Let's begin with an arginine. It sits in a loop of our target, a DUF4440 domain-containing protein from the Telluria group, and our starting design, a helical minibinder of 67 residues, meets this charged side chain with hydrophobic ones.

Here is the target: MKALACGICFILAQLACHPAHAAKAQPSQRAGESDVEAQLLALERQRADAILRRDAPALRELMDRYYRHVESRGRVRSKTELLTALERGDFRFQLYESETADVQLLPGGQSAVVAGVFRSQQKGGKLFRGRYVHVWVREPEGWKNTYHQGTEIKQAADQSACN

And here is the starting binder: SEVAKYLNDKFGESFEKDLFKFFQENIYDSVDEIYEKFKAVQKDLAKSDDEEVEEAVKNLISRFIQD

Predicted structure:
């Protein structure tokens, strides 16, 4: 009775815990991932701030030389093209922020994907709500943004249901 | 928006819609380039030599850029 009862309960508890264990990382791995997540969330805030303030030097520092910017409306910009457009006033945001940010550190720990929902509003414009994907790469100087792509969420920004 | 309404009242009810379509067809151009190209094909705008109208149109084009 002792060995059978302990063996079956242990086996069933092990099987029942596998999905939960798959959902949770080990403490040391979670701590390392939490540190990277905190760093990238801070960099995401700095990125949004630099866009809002039109701080081209700060934005340039956040990006690597391969940076590619795909706007939610399909325009593709290089790093230089984005910074030039920002400096010359092609856009002036009064709101630019992440509503959500989900950080995924990729295998090998040298790249990360941040995805979520963002809201933006040009001065005097309508509120825009979109999904975004950012790719960050680890470089000797720290994490650098190498990719942006947005996609419009039309229902959140448009109260004119007729059109 | 007030800018879109102002321009629609001045240049026709479809002005913003036509400008947005033109923006999509010229999506790689700067705001200034889109303005100048649109002015070249929109006769009522071309007749205007009003700096406030120019700034209003450029502001509207800029508002099409979301990220």
């Amino acid at each position: 009775m002792k060995a059978l009862a302990c063996g079956i309960c242990f086996i069933l508890a092990q099987l029942a815990c596998h999905p939960a264990h798959a959902a949770k990382a080990q403490p040391s791995q979670r701590a390392g991932e939490s540190d990277v997540e905190a760093q990238l969330l801070a960099l995401e805030r700095q990125r949004a701030d630099a866009i809002l303030r039109r701080d081209a030097p700060a934005l340039r520092e956040l990006m690597d030389r391969y940076y590619r910017h795909v706007e939610s409306r399909g325009r593709v910009r290089s790093k230089t093209e984005l910074l030039t457009a920002l400096e010359r006033g092609d856009f002036r945001f009064q709101l630019y922020e992440s509503e959500t940010a989900d950080v995924q550190l990729l295998p090998g720990g040298q790249s990360a994907v941040v995805a979520g929902v963002f809201r933006s509003q040009q001065k005097g414009g309508k509120l825009f709500r979109g999904r975004y994907v950012h790719v960050w790469v680890r470089e000797p100087e720290g994490w650098k943004n190498t990719y942006h792509q947005g996609t419009e969420i039309k229902q959140a920004a448009d109260q004119s249901a007729c059109n | 928006s007030e800018v879109a309404k102002y321009l629609n009242d001045k240049f026709g009810e479809s002005f913003e819609k036509d400008l947005f379509k033109f923006f999509q067809e010229n999506i790689y151009d700067s705001v200034d380039e889109i303005y100048e190209k649109f002015k070249a094909v929109q006769k009522d705008l071309a007749k205007s030599d009003d700096e406030e109208v120019e700034e209003a149109v450029k502001n509207l084009i800029s508002r099409f850029i979301q990220d």

All the structures and outcomes we will discuss are computed rather than measured, so real binding may differ.

That arginine is target R73, and against it lie binder F20, F23 and I27. The binder loop from I27 to D29 hydrogen-bonds to target R75, while the binder's last residues, S62 to D67, run past target D90, Q122, S120 and H148. We compare each variant with the parent sequence, meaning the best design up to that point.

## Variant 1: S62→R

Relative to the parent sequence, S62→R seems to favor complex formation in the prediction. In the binder's last helix, serine hydrogen-bonds to the backbone of target D90. Arginine bonds instead to the backbone of G89 and lies along D90 and R92, keeping the main-chain bond to Q122. Its reach presumably outweighs the like charge of R92. We carry R62 forward.

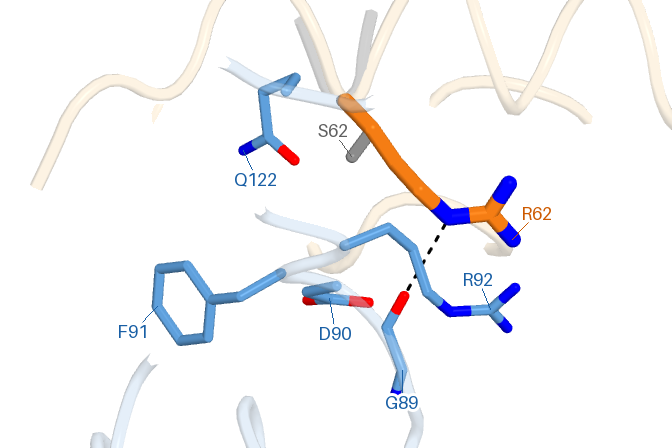
S62→R beside target G89, D90, R92 and Q122, with the old side chain gray, the new one orange and the target's residues blue. The close-ups each come from a single predicted structure, whose polar contacts are dashed; a bond that most other predictions lack is treated as absent in the text.

## Variant 2: R62→N/Q66→M

For R62→N/Q66→M, the model expects binding to fall sharply. In the parent sequence, R62 lies along target D90 and R92, and Q66, in the binder's tail, rests on target F128 with its backbone bonded to S120. The variant cannot be placed reliably, and this pair alone cannot tell us which change is responsible.

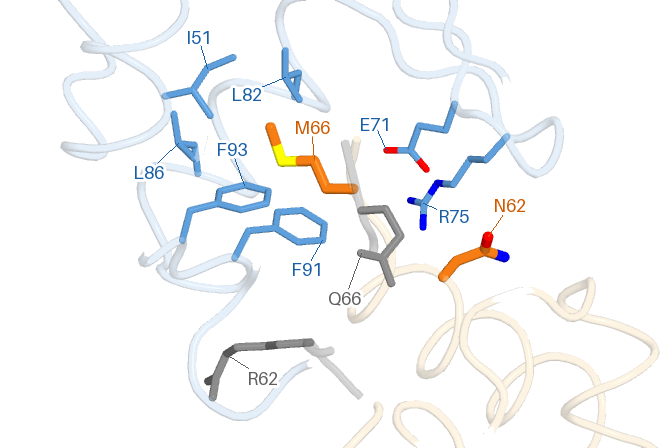
R62→N/Q66→M, shown with target residues including E71, R75, F91 and F93.

## Variant 3: S1→L

Against the target, S1→L makes for an essentially unchanged binder, as modelled. The serine at the binder's N-terminus only grazes target G124, whereas leucine leans against K126. That contact brings no evident gain, so we keep serine.

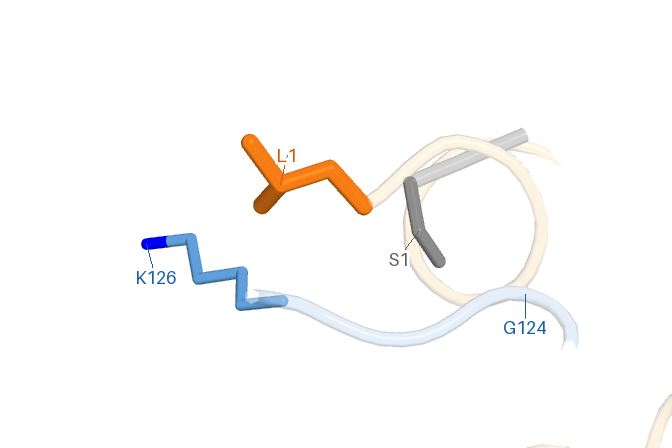
S1→L with target G124 and K126.

## Variant 4: S30→Y

S30→Y is predicted to strongly disfavor complex formation. This serine, in a binder loop, sits against target R88, and with tyrosine there the model finds no convincing arrangement of the complex. Perhaps the ring needs more room than the spot offers.

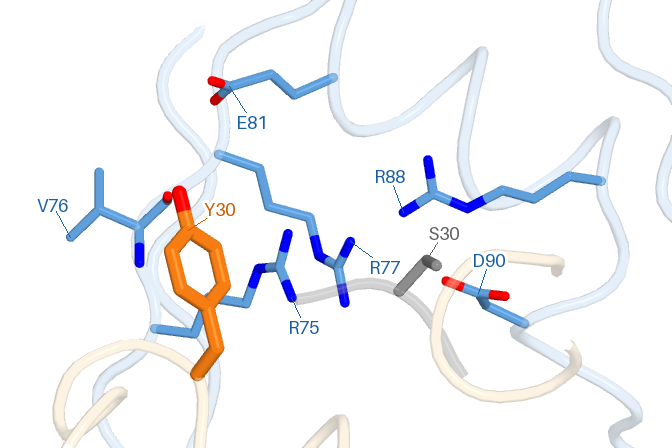
S30→Y laid onto the parent sequence's pose, near target R75, R77, R88 and D90.

## Variant 5: I27→Y

For I27→Y, the model expects binding to fall. From the binder loop, isoleucine nestles against both target R73 and R75. Tyrosine keeps the backbone hydrogen bond to R75 but gives up the packing, which suggests that a compact, branched side chain fits these arginines better.

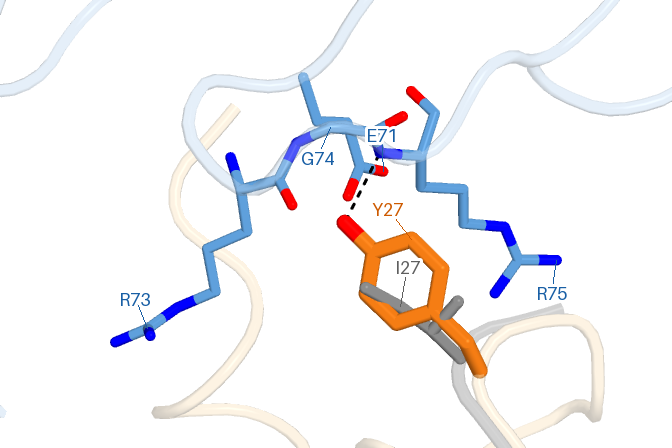
I27→Y with target E71, R73, G74 and R75.

## Variant 6: Q66→K

Q66→K makes for a much worse predicted binder. We replace the glutamine that meets target F128 and S120, and no dependable pose emerges. A positive charge may be unwelcome at a site so rich in arginine, but we have no new contacts to check that against.

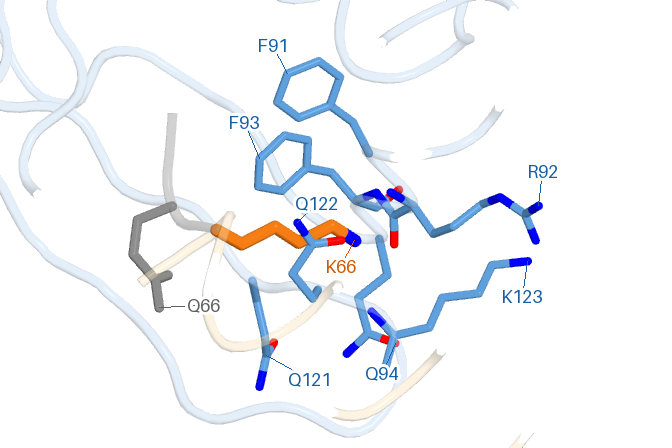
Q66→K laid onto the parent sequence's pose, with target F91, R92, F93 and Q122.

## Variant 7: S30→R/I65→E

Relative to the parent sequence, S30→R/I65→E is computed to disfavor complex formation heavily. Binder S30 adjoins target R88, while I65, in the tail, presses on target F91 and bonds through its backbone to Q122. The variant's placement is uncertain. Arginine beside arginine could be costly, and so could a carboxylate against a phenyl ring, but we cannot separate the two.

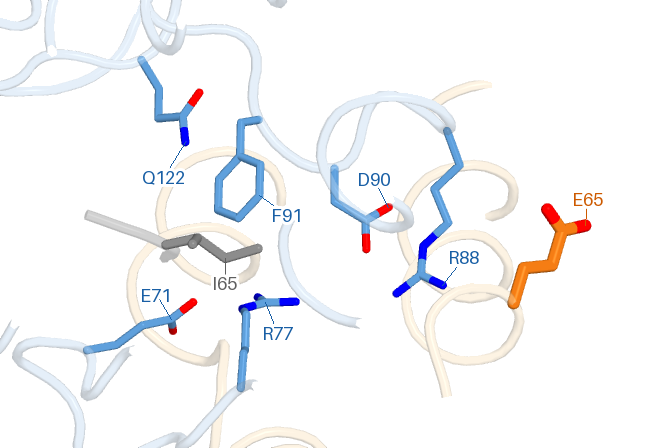
I65→E laid onto the parent sequence's pose, with target D90, F91 and Q122.

## Variant 8: R63→Q

For R63→Q, the model expects binding to rise substantially. In the binder's last helix, arginine touches target Q122, G124 and G125 and hydrogen-bonds to the backbone of K123 and G124. Glutamine settles farther along that target loop, against G125 and K126, bonding to the K126 backbone.

Notice that the binder's N-terminus joins in: S1 now meets target G125 and K126, and binder V3 forms a backbone-to-backbone bond with G124. A shorter, neutral side chain plausibly suits this lysine-bearing loop and leaves room for the terminus. Q63 joins the parent sequence.

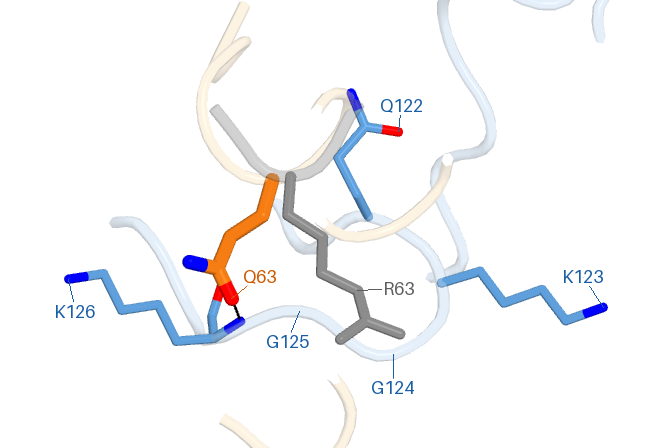
R63→Q with the target stretch from Q122 to K126.

## Variant 9: F20→H/D67→N

Against the target, F20→H/D67→N makes for a far worse binder in the model. In the binder's second helix, histidine loses the contact phenylalanine has with target R73. The terminal D67 fits among target E71, S72, F118 and H148, with hydrogen bonds to H69, S72 and H148. Asparagine instead touches F93 and bonds through its backbone to H148.

The backbone bonds from binder Y28 to target R75 and from binder I65 to target Q122 also go. The tail appears to be dislodged, though either change could contribute.

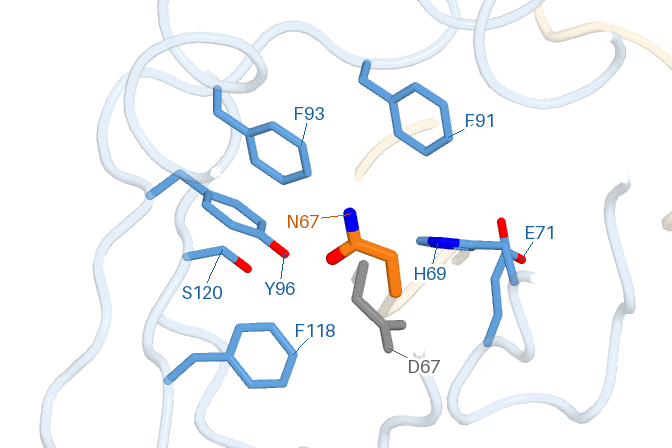
D67→N with target H69, E71, F93 and F118.

## Variant 10: R62→G

R62→G seems, by prediction, to disfavor complex formation. Glycine retains the backbone bond to target Q122, but arginine's contacts with G89, D90 and R92 vanish, and the binder's N-terminus loses contacts with the target loop. The missing side chain is a likely cause, and glycine may also loosen the helix.

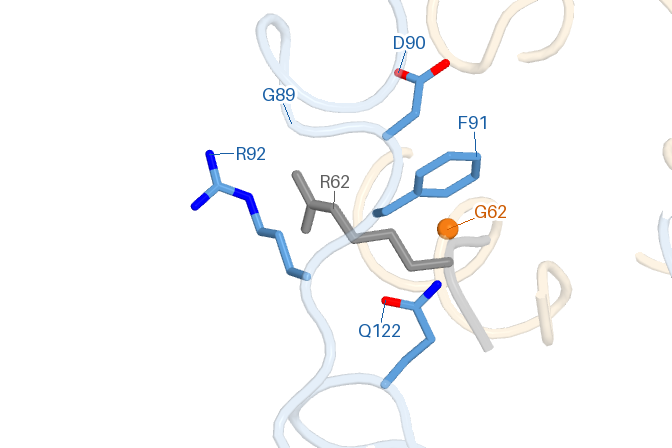
R62→G with target G89, D90, R92 and Q122.

## Variant 11: F23→L

With F23→L, binding is expected to fall. This phenylalanine in the second helix only brushes target R73, and leucine makes no lasting contact. But binder F20 also loses its hold on R73, amid other shifts at both ends of the binder. The ring may therefore matter mainly by positioning its neighbors.

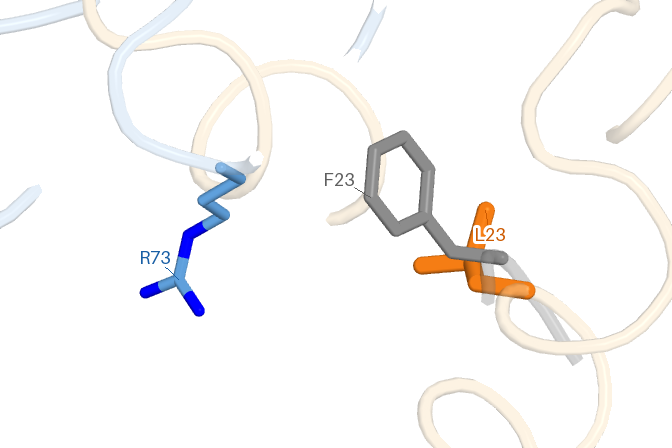
F23→L with target R73.

## Variant 12: S1→H

S1→H makes for a worse predicted binder. Serine now touches target G125 and K126, while histidine reaches only K126. Binder V3 parts from target G124, and binder Q63 no longer rests against K126. The ring possibly disturbs this corner. Remember that leucine is tolerated here, though in a parent sequence without Q63.

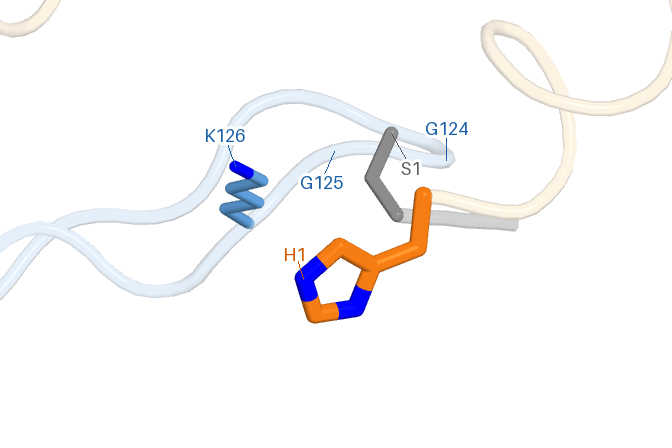
S1→H with target G124, G125 and K126.

## Variant 13: E55→S

Relative to the parent sequence, E55→S seems to leave predicted complex formation about the same. Neither residue, in the binder's last helix, has a persistent target contact. Elsewhere, binder S1 and V3 lose contacts with the target loop, while Q63 gains bonds to the backbone of target K123 and G124. So those N-terminal contacts can apparently be traded away. We keep E55.

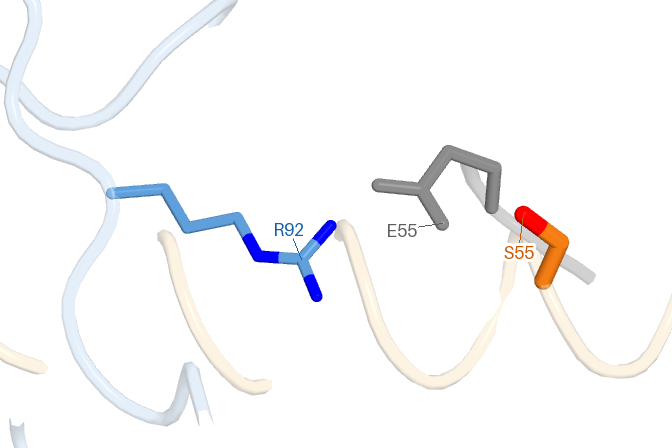
E55→S with target R92.

## Variant 14: V3→H/Y28→W

For V3→H/Y28→W, the model expects binding to fall steeply. In the first helix, histidine loses valine's packing and backbone bond with target G124. In the loop, tryptophan meets target R75 much as tyrosine does. Meanwhile, binder D67 loses its hydrogen bond to target H148 and comes close to the negative charge of E71. The local loss is at position 3, but that does not clear the tryptophan.

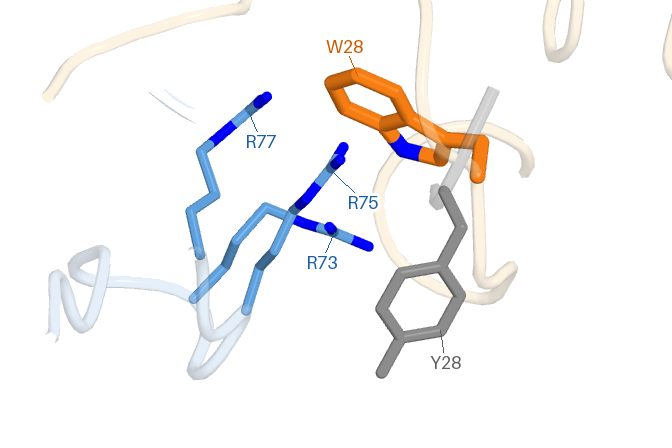
Y28→W with target R73, R75 and R77.

## Variant 15: R62→N

On its own, R62→N makes for a much worse binder, as computed. Asparagine hydrogen-bonds to the backbone of target G89 and D90 and keeps the bond to Q122, yet it lacks arginine's packing along D90, R92 and Q122. The binder's N-terminal contacts slip as well.

Taken with glycine, this suggests that the long side chain matters, although the contacts do not explain why asparagine fares worse than glycine. This change might also suffice to account for variant 2, leaving the effect of Q66→M unknown.

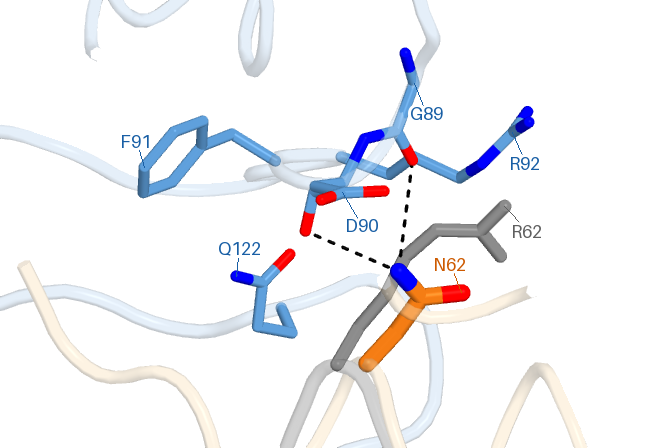
R62→N with target G89, D90, R92 and Q122.

## Variant 16: F20→E/D29→L

F20→E/D29→L is predicted to favor complex formation. Like phenylalanine, glutamate lies against target R73, and it adds a salt bridge. In the binder loop, D29 has only a glancing contact with target R75 in the parent sequence, whereas L29 makes a backbone hydrogen bond to it. Binder Q24 gains a bond to the R73 backbone, and binder F64 closes against that arginine.

Charge pairing is an appealing explanation, but neither change is tested alone. We carry both forward.

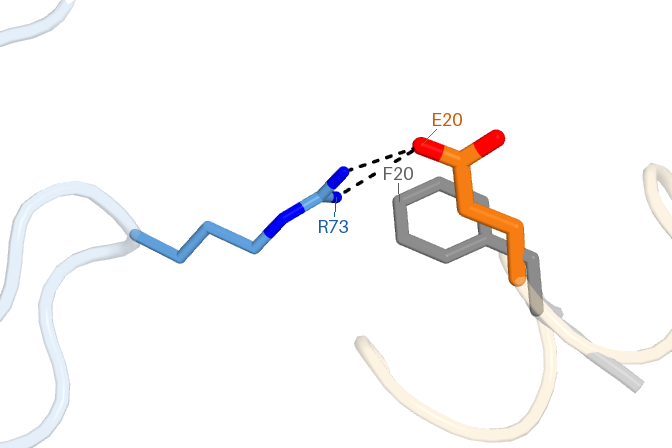
F20→E with target R73.

## Variant 17: F23→T

For F23→T, the model expects a large drop in binding. The light touch on target R73 disappears, along with binder E20's packing against it and Q24's bond to its backbone. Binder V3 also loses its bond to target G124. As with leucine, a smaller residue seems to withdraw support from the neighbors that hold R73.

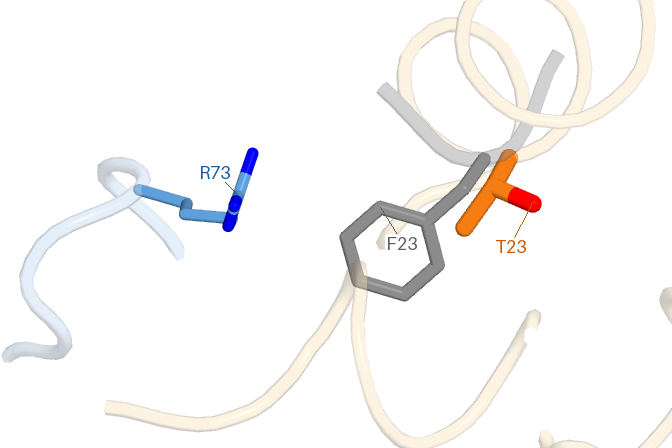
F23→T with target R73.

## Variant 18: S1→D

Against the target, S1→D makes for a binder of about the same predicted strength. Aspartate keeps serine's contact with target K126 but not G125, and binder E16 gains a salt bridge to K126. These shifts may offset each other, and serine stays.

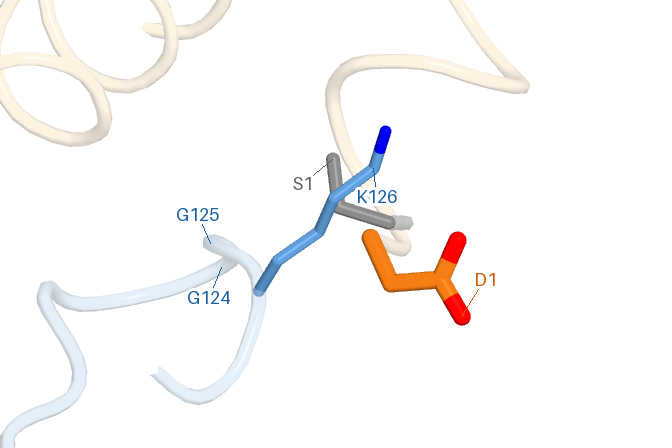
S1→D with target G124, G125 and K126.

## What this target asks of a binder

Our best design overall is variant 16, which carries F20→E/D29→L/S62→R/R63→Q and is predicted, with a confident interface, to bind far better than the start.

Here is its sequence: SEVAKYLNDKFGESFEKDLEKFFQENIYLSVDEIYEKFKAVQKDLAKSDDEEVEEAVKNLIRQFIQD

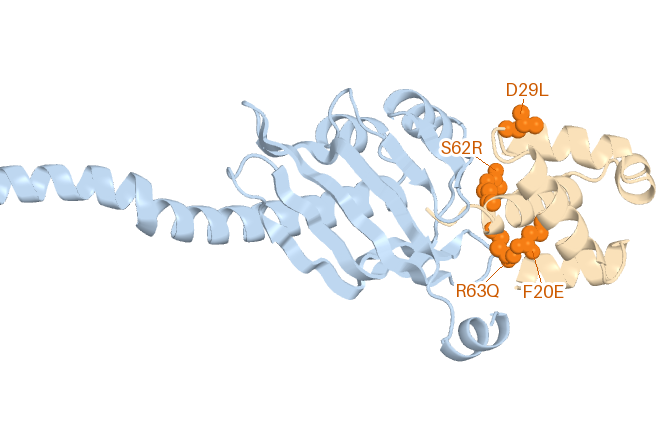
The whole final complex, with the target pale blue, the binder pale orange and the side chains that differ from the start as orange spheres.

So we return to our arginine. Around target R73, the predictions favor binder E20, introduced together with L29, backed by an aromatic F23 and a branched, hydrophobic I27. The backbone of binder residues 27 to 29 holds target R75, and a small serine at 30 suits the space beside target R88.

In the binder's last helix, they favor a long arginine at 62, lying along target D90 and R92, and a neutral glutamine at 63, facing target G125 and K126. The favored tail keeps a hydrophobic I65 on target F91, an uncharged Q66 on F128 and an acidic D67 bonded to S72 and H148, though our evidence for 65 and 67 comes only from paired changes.

Binder position 55 accepts serine, and position 1 accepts leucine or aspartate but not histidine, in the backgrounds tried. What the predictions chiefly advise against is shrinking the side chain at 23 or 62, putting tyrosine at 27 or 30, and placing arginine at 63 or lysine at 66.